# Fitting an antibody Fv to the helical face of an HPt domain

How should a binder meet a surface where oily side chains lie among charged ones? Burying hydrocarbon is usually favorable, but stripping water from a charge has a cost. The target, an HPt domain-containing protein from Flavobacteriaceae, poses this problem across its helices and a short acidic loop.

Target sequence: MKEQAKLDYIDTIAGDDEVFRKKFIGILQSELPLEKAQYENNIVTGAYRAASENVHKIRHKINALGLDQSYEMAVQHESALRENDPSGHIPFMEVLDYMEYYLKTIRV

Starting Fv: VH: QVQLVQSGAEVKKPGASVKVSCKASGYTFTLYKMHWVRQAPGQGLEWMGRINPKSGSTKYAPRLQDRVTMTRDTSTSTVYMELSSLRSEDTAVYYCARNSQFDNDYWGQGTTVTVSS VL: DVVMTQSPLSLPVTLGQPASISCKSSQSVVVLDGWIFLNWFQQRPGQSPRRLIYWASKRDSGVPDRFSGSGSGTDFTLKISRVEAEDVGVYYCMQYWAGRLTFGQGTRLEIK

Here is the predicted structure of the unmutated complex.
């Protein structure tokens, strides 16, 4: 069974602040597709240093959704990309696709 | 325009209680937390706690939690802070503030509370 | 609990010269890349505090561009590129976490 996203981290930061929570989730929903597209383009063009920087930023969103195992994989993938090794690309894209799917299920 | 208007200055004796009000206008009162921050003469800002006006839920600074109570009245868009068992060290200006990391920041004008024998 | 430590606590500055104030947090305040719930406040004599900077580096509405914030992790800086007479006051860093506000001790800025 694959790891499941959750909102526990976001709820901890927001407390009972409904406006904060809505804006936090909304920013995840709006930014992730753009960051995913940037990452994909950098992989396709062989810009692995830039792709590693994309992964570094996306790690914060992985953490925000409580995806601990995916976070560790992202750390390893980021390091591999700095060494021009894109072998983690396919499993990383699976995480991004799942995050995008999960975020679309949340009404804000 | 958003305004936070506080009640007037208070002079109290040690051992008494004080209740300061903060009336909000110009926004939807129940959507934003209200914080209370105090400042003793010549000192820095000390966070006292906050209240969620929708639920009435509170969170207090540990140093004050035994003596502070925050309440609200949604019909008048007013938050209250009550501090009991007053000491001379409680002499301060007390502020209400709507602090948000995703929206504008607003502060009341401050309420001076003087505790003296 | 988070502790916010400012330096210097007293900052005399010549009019027109730059000023720099440091704030250190006892634990990281980074939530997302570019999302750092670290604020800077100005309190002029006799006035309520006013937020200048949010998210470590974003200026609030109406704040002059001579004010800038920077930093990440635990180390943050407020800079004033050219100090003006109206800048006299006390400056506070503040961290938001889980519904709580934590202030630094304050830095008193004065004109020499």
């Amino acid at each position: 069974m694959k790891e499941q996203a959750k909102l526990d981290y976001i709820d901890t930061i927001a407390g009972d602040d409904e406006v904060f929570r809505k804006k936090f989730i909304g920013i995840l929903q709006s930014e992730l597709p753009l960051e995913k597209a940037q990452y994909e383009n950098n992989i396709v063009t062989g810009a692995y240093r830039a792709a590693s920087e994309n992964v570094h930023k996306i790690r914060h969103k992985i953490n925000a959704l409580g995806l601990d195992q995916s976070y560790e994989m992202a750390v390893q993938h980021e390091s591999a990309l700095r060494e021009n090794d894109p072998s983690g690309h396919i499993p990383f894209m699976e995480v991004l696709d799942y995050m995008e799917y999960y975020l679309k299920t949340i009404r804000v | 325009q958003v305004q936070l208007v506080q009640s007037g200055a208070e002079v109290k004796k040690p051992g008494a209680s004080v209740k300061v009000s903060c009336k909000a206008s110009g926004y939807t009162f129940t959507l934003y937390k209200m914080h209370w921050v105090r400042q003793a003469p010549g000192q820095g800002l000390e966070w006292m706690g906050r209240i969620n006006p929708k639920s009435g839920s509170t969170k207090y600074a540990p140093r004050l939690q035994d003596r502070v109570t925050m309440t609200r009245d949604t019909s008048t868009s007013t938050v209250y802070m009550e501090l009991s068992s007053l000491r001379s060290e409680d002499t301060a200006v007390y502020y209400c503030a709507r602090n948000s990391q995703f929206d504008n920041d607003y502060w009341g004008q401050g309420t001076t509370v003087t505790v003296s024998s | 609990d988070v502790v916010m430590t400012q330096s210097p606590l007293s900052l005399p500055v010549t009019l027109g010269q730059p000023a720099s104030i440091s704030c250190k947090s006892s634990q990281s305040v980074v939530v997302l890349d570019g999302w750092i719930f670290l604020n800077w406040f100005q309190q002029r004599p006799g006035q309520s505090p006013r937020r200048l900077i949010y998210w470590a580096s974003k200026r609030d509405s109406g704040v002059p561009d001579r004010f800038s914030g920077s930093g990440s992790g635990t180390d943050f800086t407020l800079k004033i590129s050219r100090v003006e007479a109206e800048d006299v006051g006390v400056y506070y860093c503040m961290q938001y976490w889980a519904g709580r506000l934590t202030f630094g001790q304050g830095t008193r800025l004065e004109i020499k």

Every statement about binding here is deduced from computed structures, with nothing measured. Residues are numbered sequentially along each chain, and the binder's are marked heavy or light. Each design modifies the best so far, called the working design. The starting Fv has no reliable pose on the target.

## Light Tyr96→Arg

Problem: Does trading an aromatic ring for a positive charge in CDR-L3 help?

Solution: The ranking barely moves. The pose stays uncertain, leaving no contacts to interpret, and the mutation is dropped.

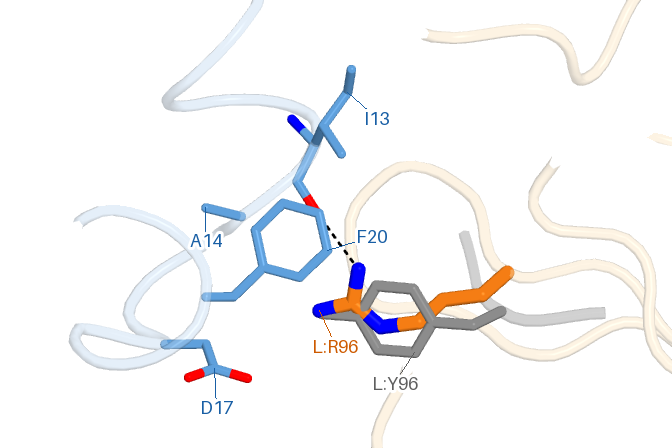
Light Tyr96→Arg, with the old side chain gray, the new one orange, and target Ile13, Asp17 and Phe20 blue. Only one of the repeated predictions is pictured each time, with dashes for its possible hydrogen bonds; the text goes by what most predictions agree on, which may be fewer bonds.

## Heavy Leu31→Ile and Tyr32→Trp

Problem: What do different branching and a larger ring do in CDR-H1?

Solution: Predicted affinity is about the same. The Fv still cannot be placed reliably, so neither mutation is kept.

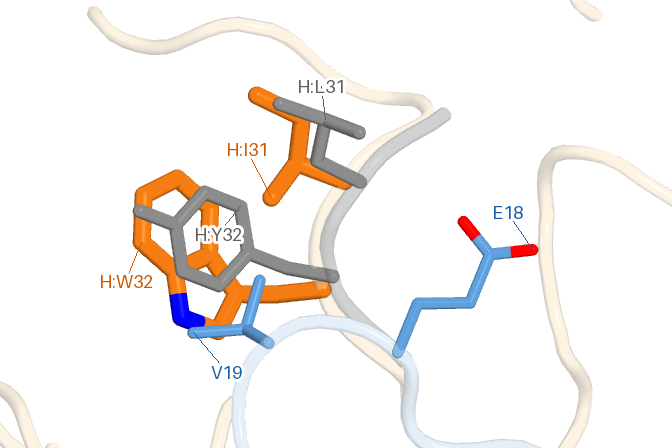
Heavy Leu31→Ile and Tyr32→Trp with target Glu18 and Val19.

## Light Leu32→Trp and Tyr96→Trp

Problem: Does more aromatic surface in CDR-L1 and CDR-L3 suit the site?

Solution: This design ranks roughly level with the start, which remains the working design. The added bulk brings no settled pose.

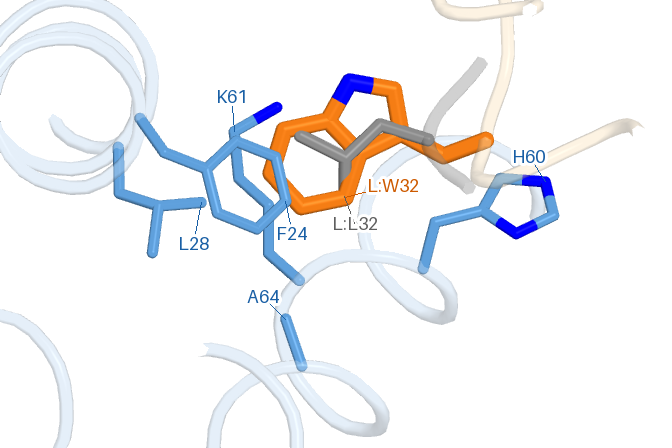
Light Leu32→Trp with target Phe24, Leu28, His60 and Lys61.

## Light Phe37→Leu and Trp97→Met

Problem: What if rings in CDR-L1 and CDR-L3 give way to smaller nonpolar side chains?

Solution: Predicted affinity increases, and both mutations are kept. A credible pose appears, with light Leu37 against target Phe20 and light Met97 against target Ile13. Less bulk may let the loops settle onto these hydrophobic residues, though neither mutation can be credited alone.

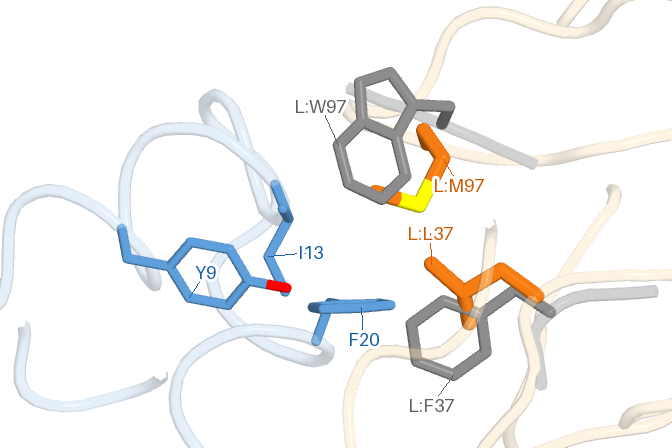
Light Phe37→Leu and Trp97→Met with target Tyr9, Ile13 and Phe20.

## Heavy Arg50→Val and light Val31→Thr

Problem: How does the Fv fare with a charge removed from CDR-H2 and a hydroxyl added to CDR-L1?

Solution: It ranks far worse and is set aside. Heavy Arg50 forms a salt bridge with target Asp16, and light Val31 rests on target Ile13 and Phe24. Replacing both leaves no trustworthy pose. A hydroxyl may suit that oily patch poorly, but the two effects are entangled.

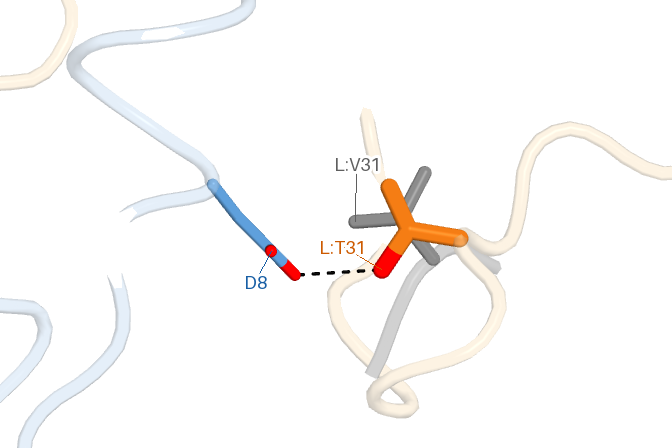
Light Val31→Thr with target Asp8, the old binder overlaid on the new pose.

## Light Asp33→Leu and Gly99→Trp

Problem: Do larger, more hydrophobic residues in CDR-L1 and CDR-L3 help?

Solution: By the model, binding is much less likely, so the working design stands. Light Asp33 lies against target Lys57 and light Gly99 grazes target Ile13, but the mutant's placement is uncertain. Crowding by tryptophan or loss of charge near the lysine could be responsible.

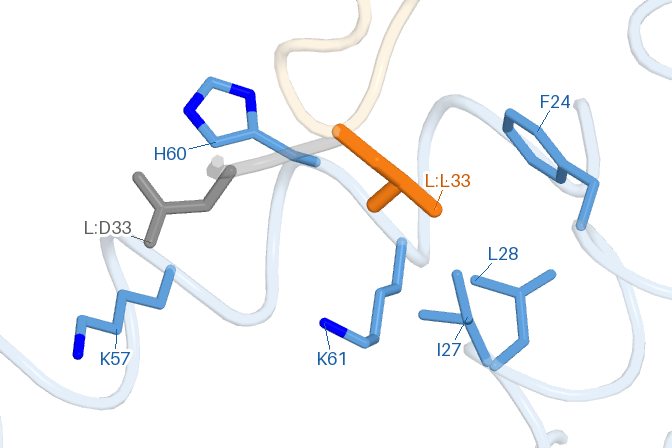
Light Asp33→Leu with target Phe24, Lys57, His60 and Lys61.

## Light Val31→Gln

Problem: What does an amide side chain do at this CDR-L1 position?

Solution: Predicted affinity decreases sharply, and valine stays. Its packing against target Ile13 and Phe24 gives way to an unreliable pose. This single mutation suggests that the spot favors a compact, nonpolar residue.

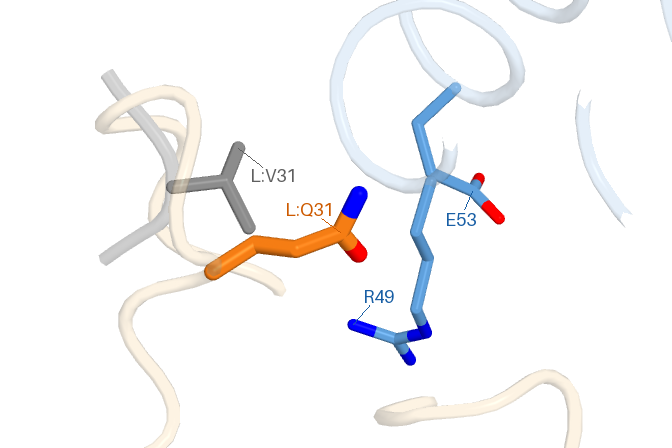
Light Val31→Gln with target Arg49 and Glu53, the old binder overlaid on the new pose.

## Heavy Phe102→Val and light Met97→Trp

Problem: What happens when CDR-H3 loses a ring and CDR-L3 regains one?

Solution: The pair ranks better and joins the working design. Heavy Phe102 meets target Phe20 and Lys23, whereas valine meets target Val19 and Lys23. Light Trp97 covers target Ile13 as methionine does, and light Trp35 gains contact with target Lys23. The contacts do not reveal which mutation helps.

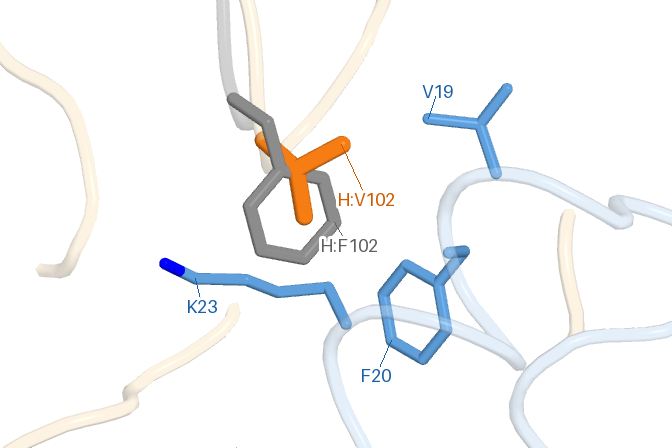
Heavy Phe102→Val with target Val19, Phe20 and Lys23.

## Light Val31→His and Leu32→Val

Problem: How does CDR-L1 respond to a polar ring beside a shortened side chain?

Solution: The design is predicted to bind far worse and is discarded. Light Val31 contacts target Ile13 and Phe24, while light Leu32 reaches target Phe24, Ile27, Leu28, His60 and Lys61. No dependable pose survives their replacement, plausibly because this largely nonpolar packing is disturbed.

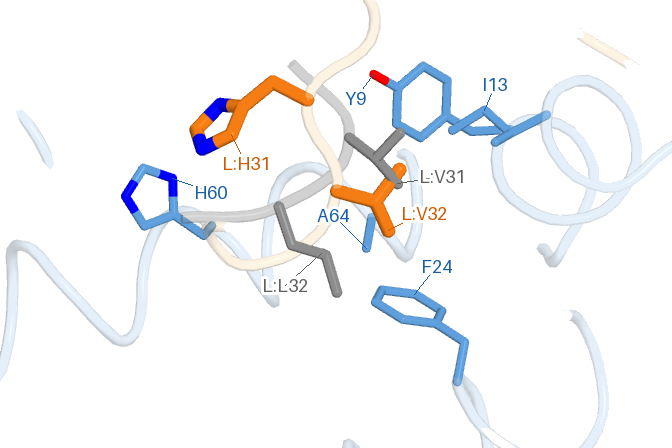
Light Val31→His and Leu32→Val with target Ile13, Phe24 and His60, the old binder overlaid on the new pose.

## Heavy Arg50→Ala

Problem: What follows from trimming this CDR-H2 side chain to a methyl group?

Solution: The model finds binding more likely, and alanine is carried forward. The salt bridge to target Asp16 disappears, and alanine makes no lasting contact. Heavy Lys33 also gives up its bridge to target Asp16 and hydrogen-bonds to the backbone of target Gly15. That arrangement may fit the loop better, since salt bridges do not always repay the cost of shedding water.

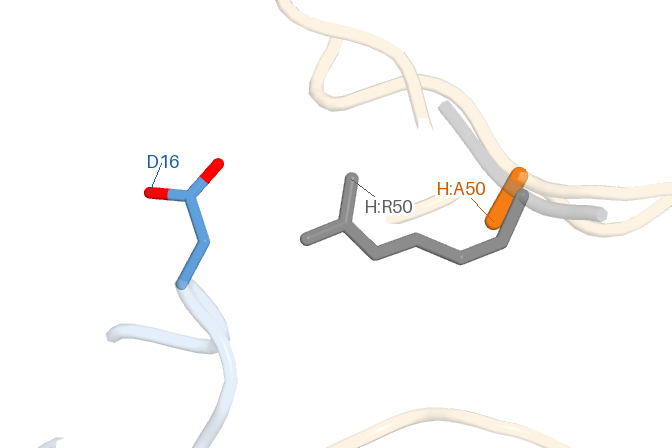
Heavy Arg50→Ala with target Asp16.

## Heavy Lys59→Gln and light Tyr96→Asp

Problem: Does shifting CDR-H2 and CDR-L3 toward negative charge help?

Solution: Predicted affinity decreases, and neither mutation stays. Heavy Lys59 hydrogen-bonds to the backbone of target Gly15, which glutamine only brushes. Light Tyr96 hydrogen-bonds to target Asp17 and leans on target Phe20, while aspartate holds neither and may be repelled by the acidic loop.

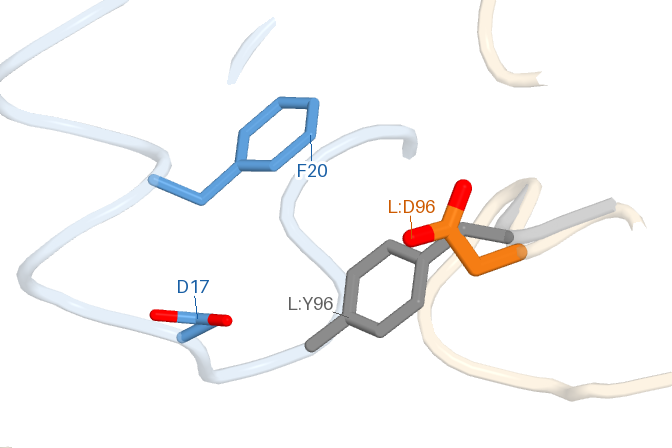
Light Tyr96→Asp with target Asp17 and Phe20.

## Heavy Val102→Phe and light Trp35→Tyr

Problem: What if the CDR-H3 ring returns while a CDR-L1 ring shrinks?

Solution: This combination is predicted to bind better and becomes the working design. Heavy Phe102 exchanges valine's contact with target Val19 for target Phe20, Phe24 and Ile27, keeping Lys23. It thus takes over the patch previously covered by light Trp35. Light Tyr35 retains target Ile27 and hydrogen-bonds to target Glu31, and heavy Asp103 gains a salt bridge to target Lys23. The two rings appear to complement each other.

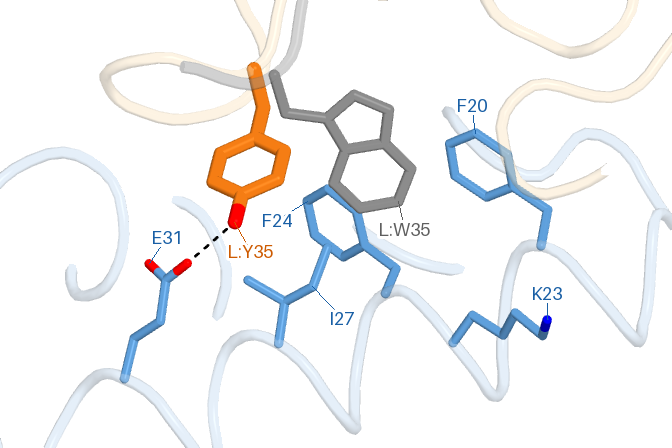
Light Trp35→Tyr with target Phe20, Lys23, Phe24, Ile27 and Glu31.

## Heavy Tyr32→Glu and light Tyr35→Ile

Problem: Can an acid in CDR-H1 and a branched hydrocarbon in CDR-L1 improve on tyrosines?

Solution: The design ranks worse, so both tyrosines remain. Heavy Glu32 trades packing against target Val19 for a salt bridge to target Lys23. Light Ile35 touches target Ile27 but loses Glu31. Hydrogen bonds from heavy Lys33 and Asn52 to the target loop also vanish, and together these losses probably outweigh the new bridge.

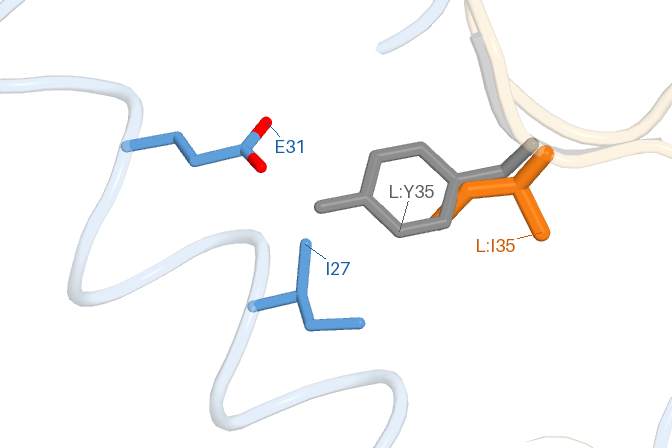
Light Tyr35→Ile with target Ile27 and Glu31.

## Heavy Phe102→Tyr

Problem: How much does one hydroxyl on the CDR-H3 ring matter?

Solution: Predicted affinity decreases steeply, and phenylalanine is retained. Tyrosine keeps target Phe20 and Lys23 but loses Phe24 and Ile27, perhaps because its hydroxyl resists burial there. Heavy Lys33 also switches from target Gly15 back to Asp16.

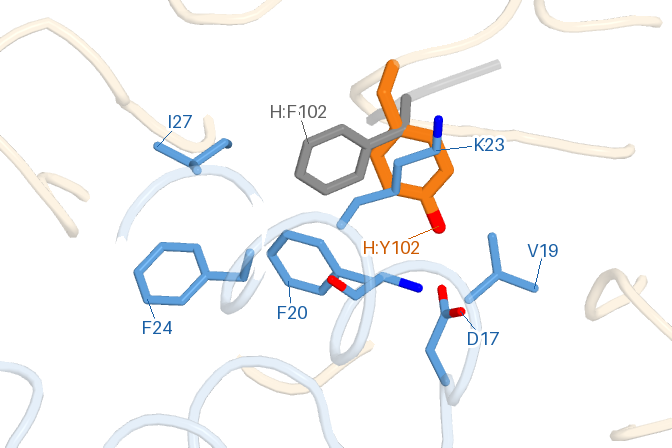
Heavy Phe102→Tyr with target Phe20, Lys23, Phe24 and Ile27.

## Light Val30→His and Ala98→Val

Problem: What comes of enlarging two small residues in CDR-L1 and CDR-L3?

Solution: The result ranks far worse and is dropped. Light His30 still skims target Tyr9 but no longer His60, and light Val98 preserves the backbone hydrogen bond with target Ile13. Heavy Lys33 again leaves target Gly15 for Asp16. These modest shifts do not clearly explain so large a fall.

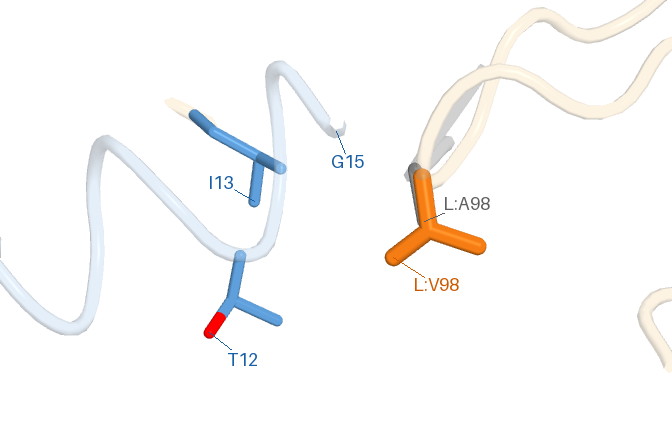
Light Ala98→Val with target Thr12, Ile13 and Gly15.

## Heavy Leu31→Ile and light Asp33→Gln

Problem: Do an isomer in CDR-H1 and a neutral amide in CDR-L1 help?

Solution: Predicted binding is essentially unchanged, and the working design stands. Heavy Ile31 sits more firmly against target Val19, while light Gln33 meets target Lys57 and His60 as aspartate does. The negative charge there seems dispensable.

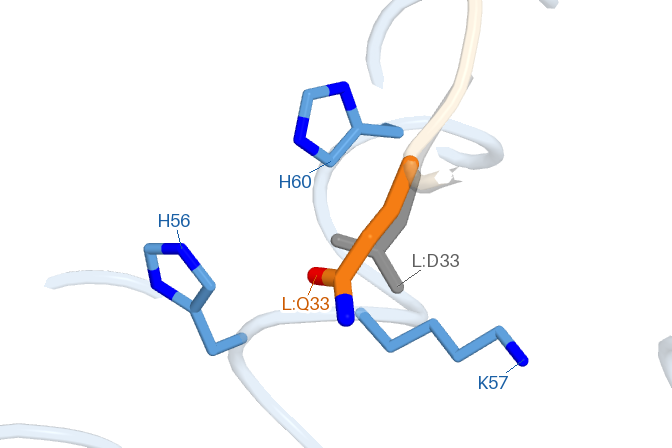
Light Asp33→Gln with target His56, Lys57 and His60.

## Light Leu32→Gln

Problem: How does a polar residue of similar size compare with this CDR-L1 leucine?

Solution: It makes the Fv far less likely to bind, by the model, so leucine stays. Glutamine keeps target Phe24 and His60 and hydrogen-bonds to Glu31, but loses Leu28 and Lys61. The salt bridge from heavy Asp103 and the packing of light Asp33 also go. A hydrogen bond apparently cannot replace the nonpolar fit.

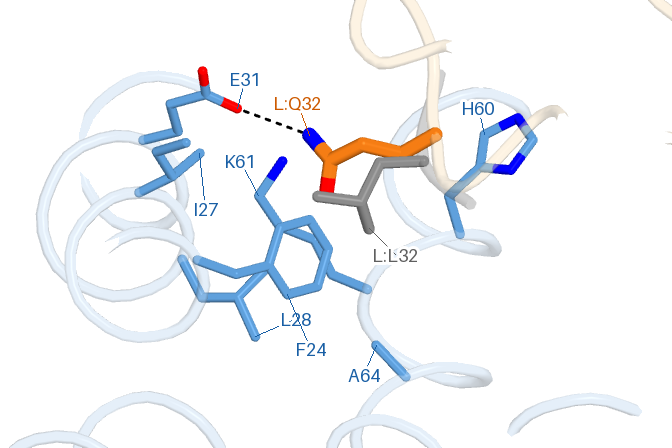
Light Leu32→Gln with target Phe24, Leu28, Glu31, His60 and Lys61.

## Heavy Arg50→Ala with light Trp35→Tyr and Phe37→Leu

The best design overall carries these three net mutations, since heavy Phe102 and light Trp97 return to their starting identities. It ranks far better than the start, and its interface is predicted with confidence.

Final Fv: VH: QVQLVQSGAEVKKPGASVKVSCKASGYTFTLYKMHWVRQAPGQGLEWMGAINPKSGSTKYAPRLQDRVTMTRDTSTSTVYMELSSLRSEDTAVYYCARNSQFDNDYWGQGTTVTVSS VL: DVVMTQSPLSLPVTLGQPASISCKSSQSVVVLDGYILLNWFQQRPGQSPRRLIYWASKRDSGVPDRFSGSGSGTDFTLKISRVEAEDVGVYYCMQYWAGRLTFGQGTRLEIK

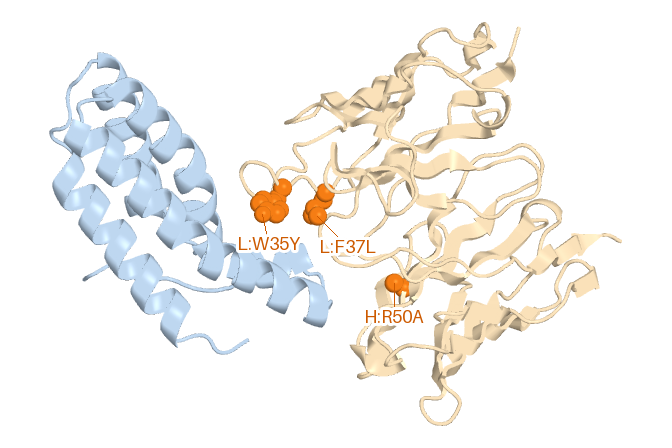
The final complex, with the target pale blue, the binder pale orange and side chains that differ from the start as orange spheres.

## What this target wants from a binder

The predictions favor a closely fitted nonpolar center. Light Val31 and Leu32 meet target Phe24, light Trp97 covers target Ile13, and light Leu37 and Trp55 meet target Phe20. Heavy Phe102, when paired with light Tyr35, spans the target helix from Phe20 to Ile27.

Around this center, they favor well-placed polar groups. Heavy Lys33 and Asn52 hydrogen-bond to target Gly15 and Asp16, light Tyr35 to target Glu31, and the backbone of light Ala98 to target Ile13. Heavy Asp103 pairs with target Lys23.

They argue against polar replacements for light Val31, light Leu32 or heavy Phe102, and against enlarging light Val30 and Ala98 together. A salt bridge alone is a poor guide to predicted affinity: at heavy position 50, a small alanine outranks an arginine that forms one.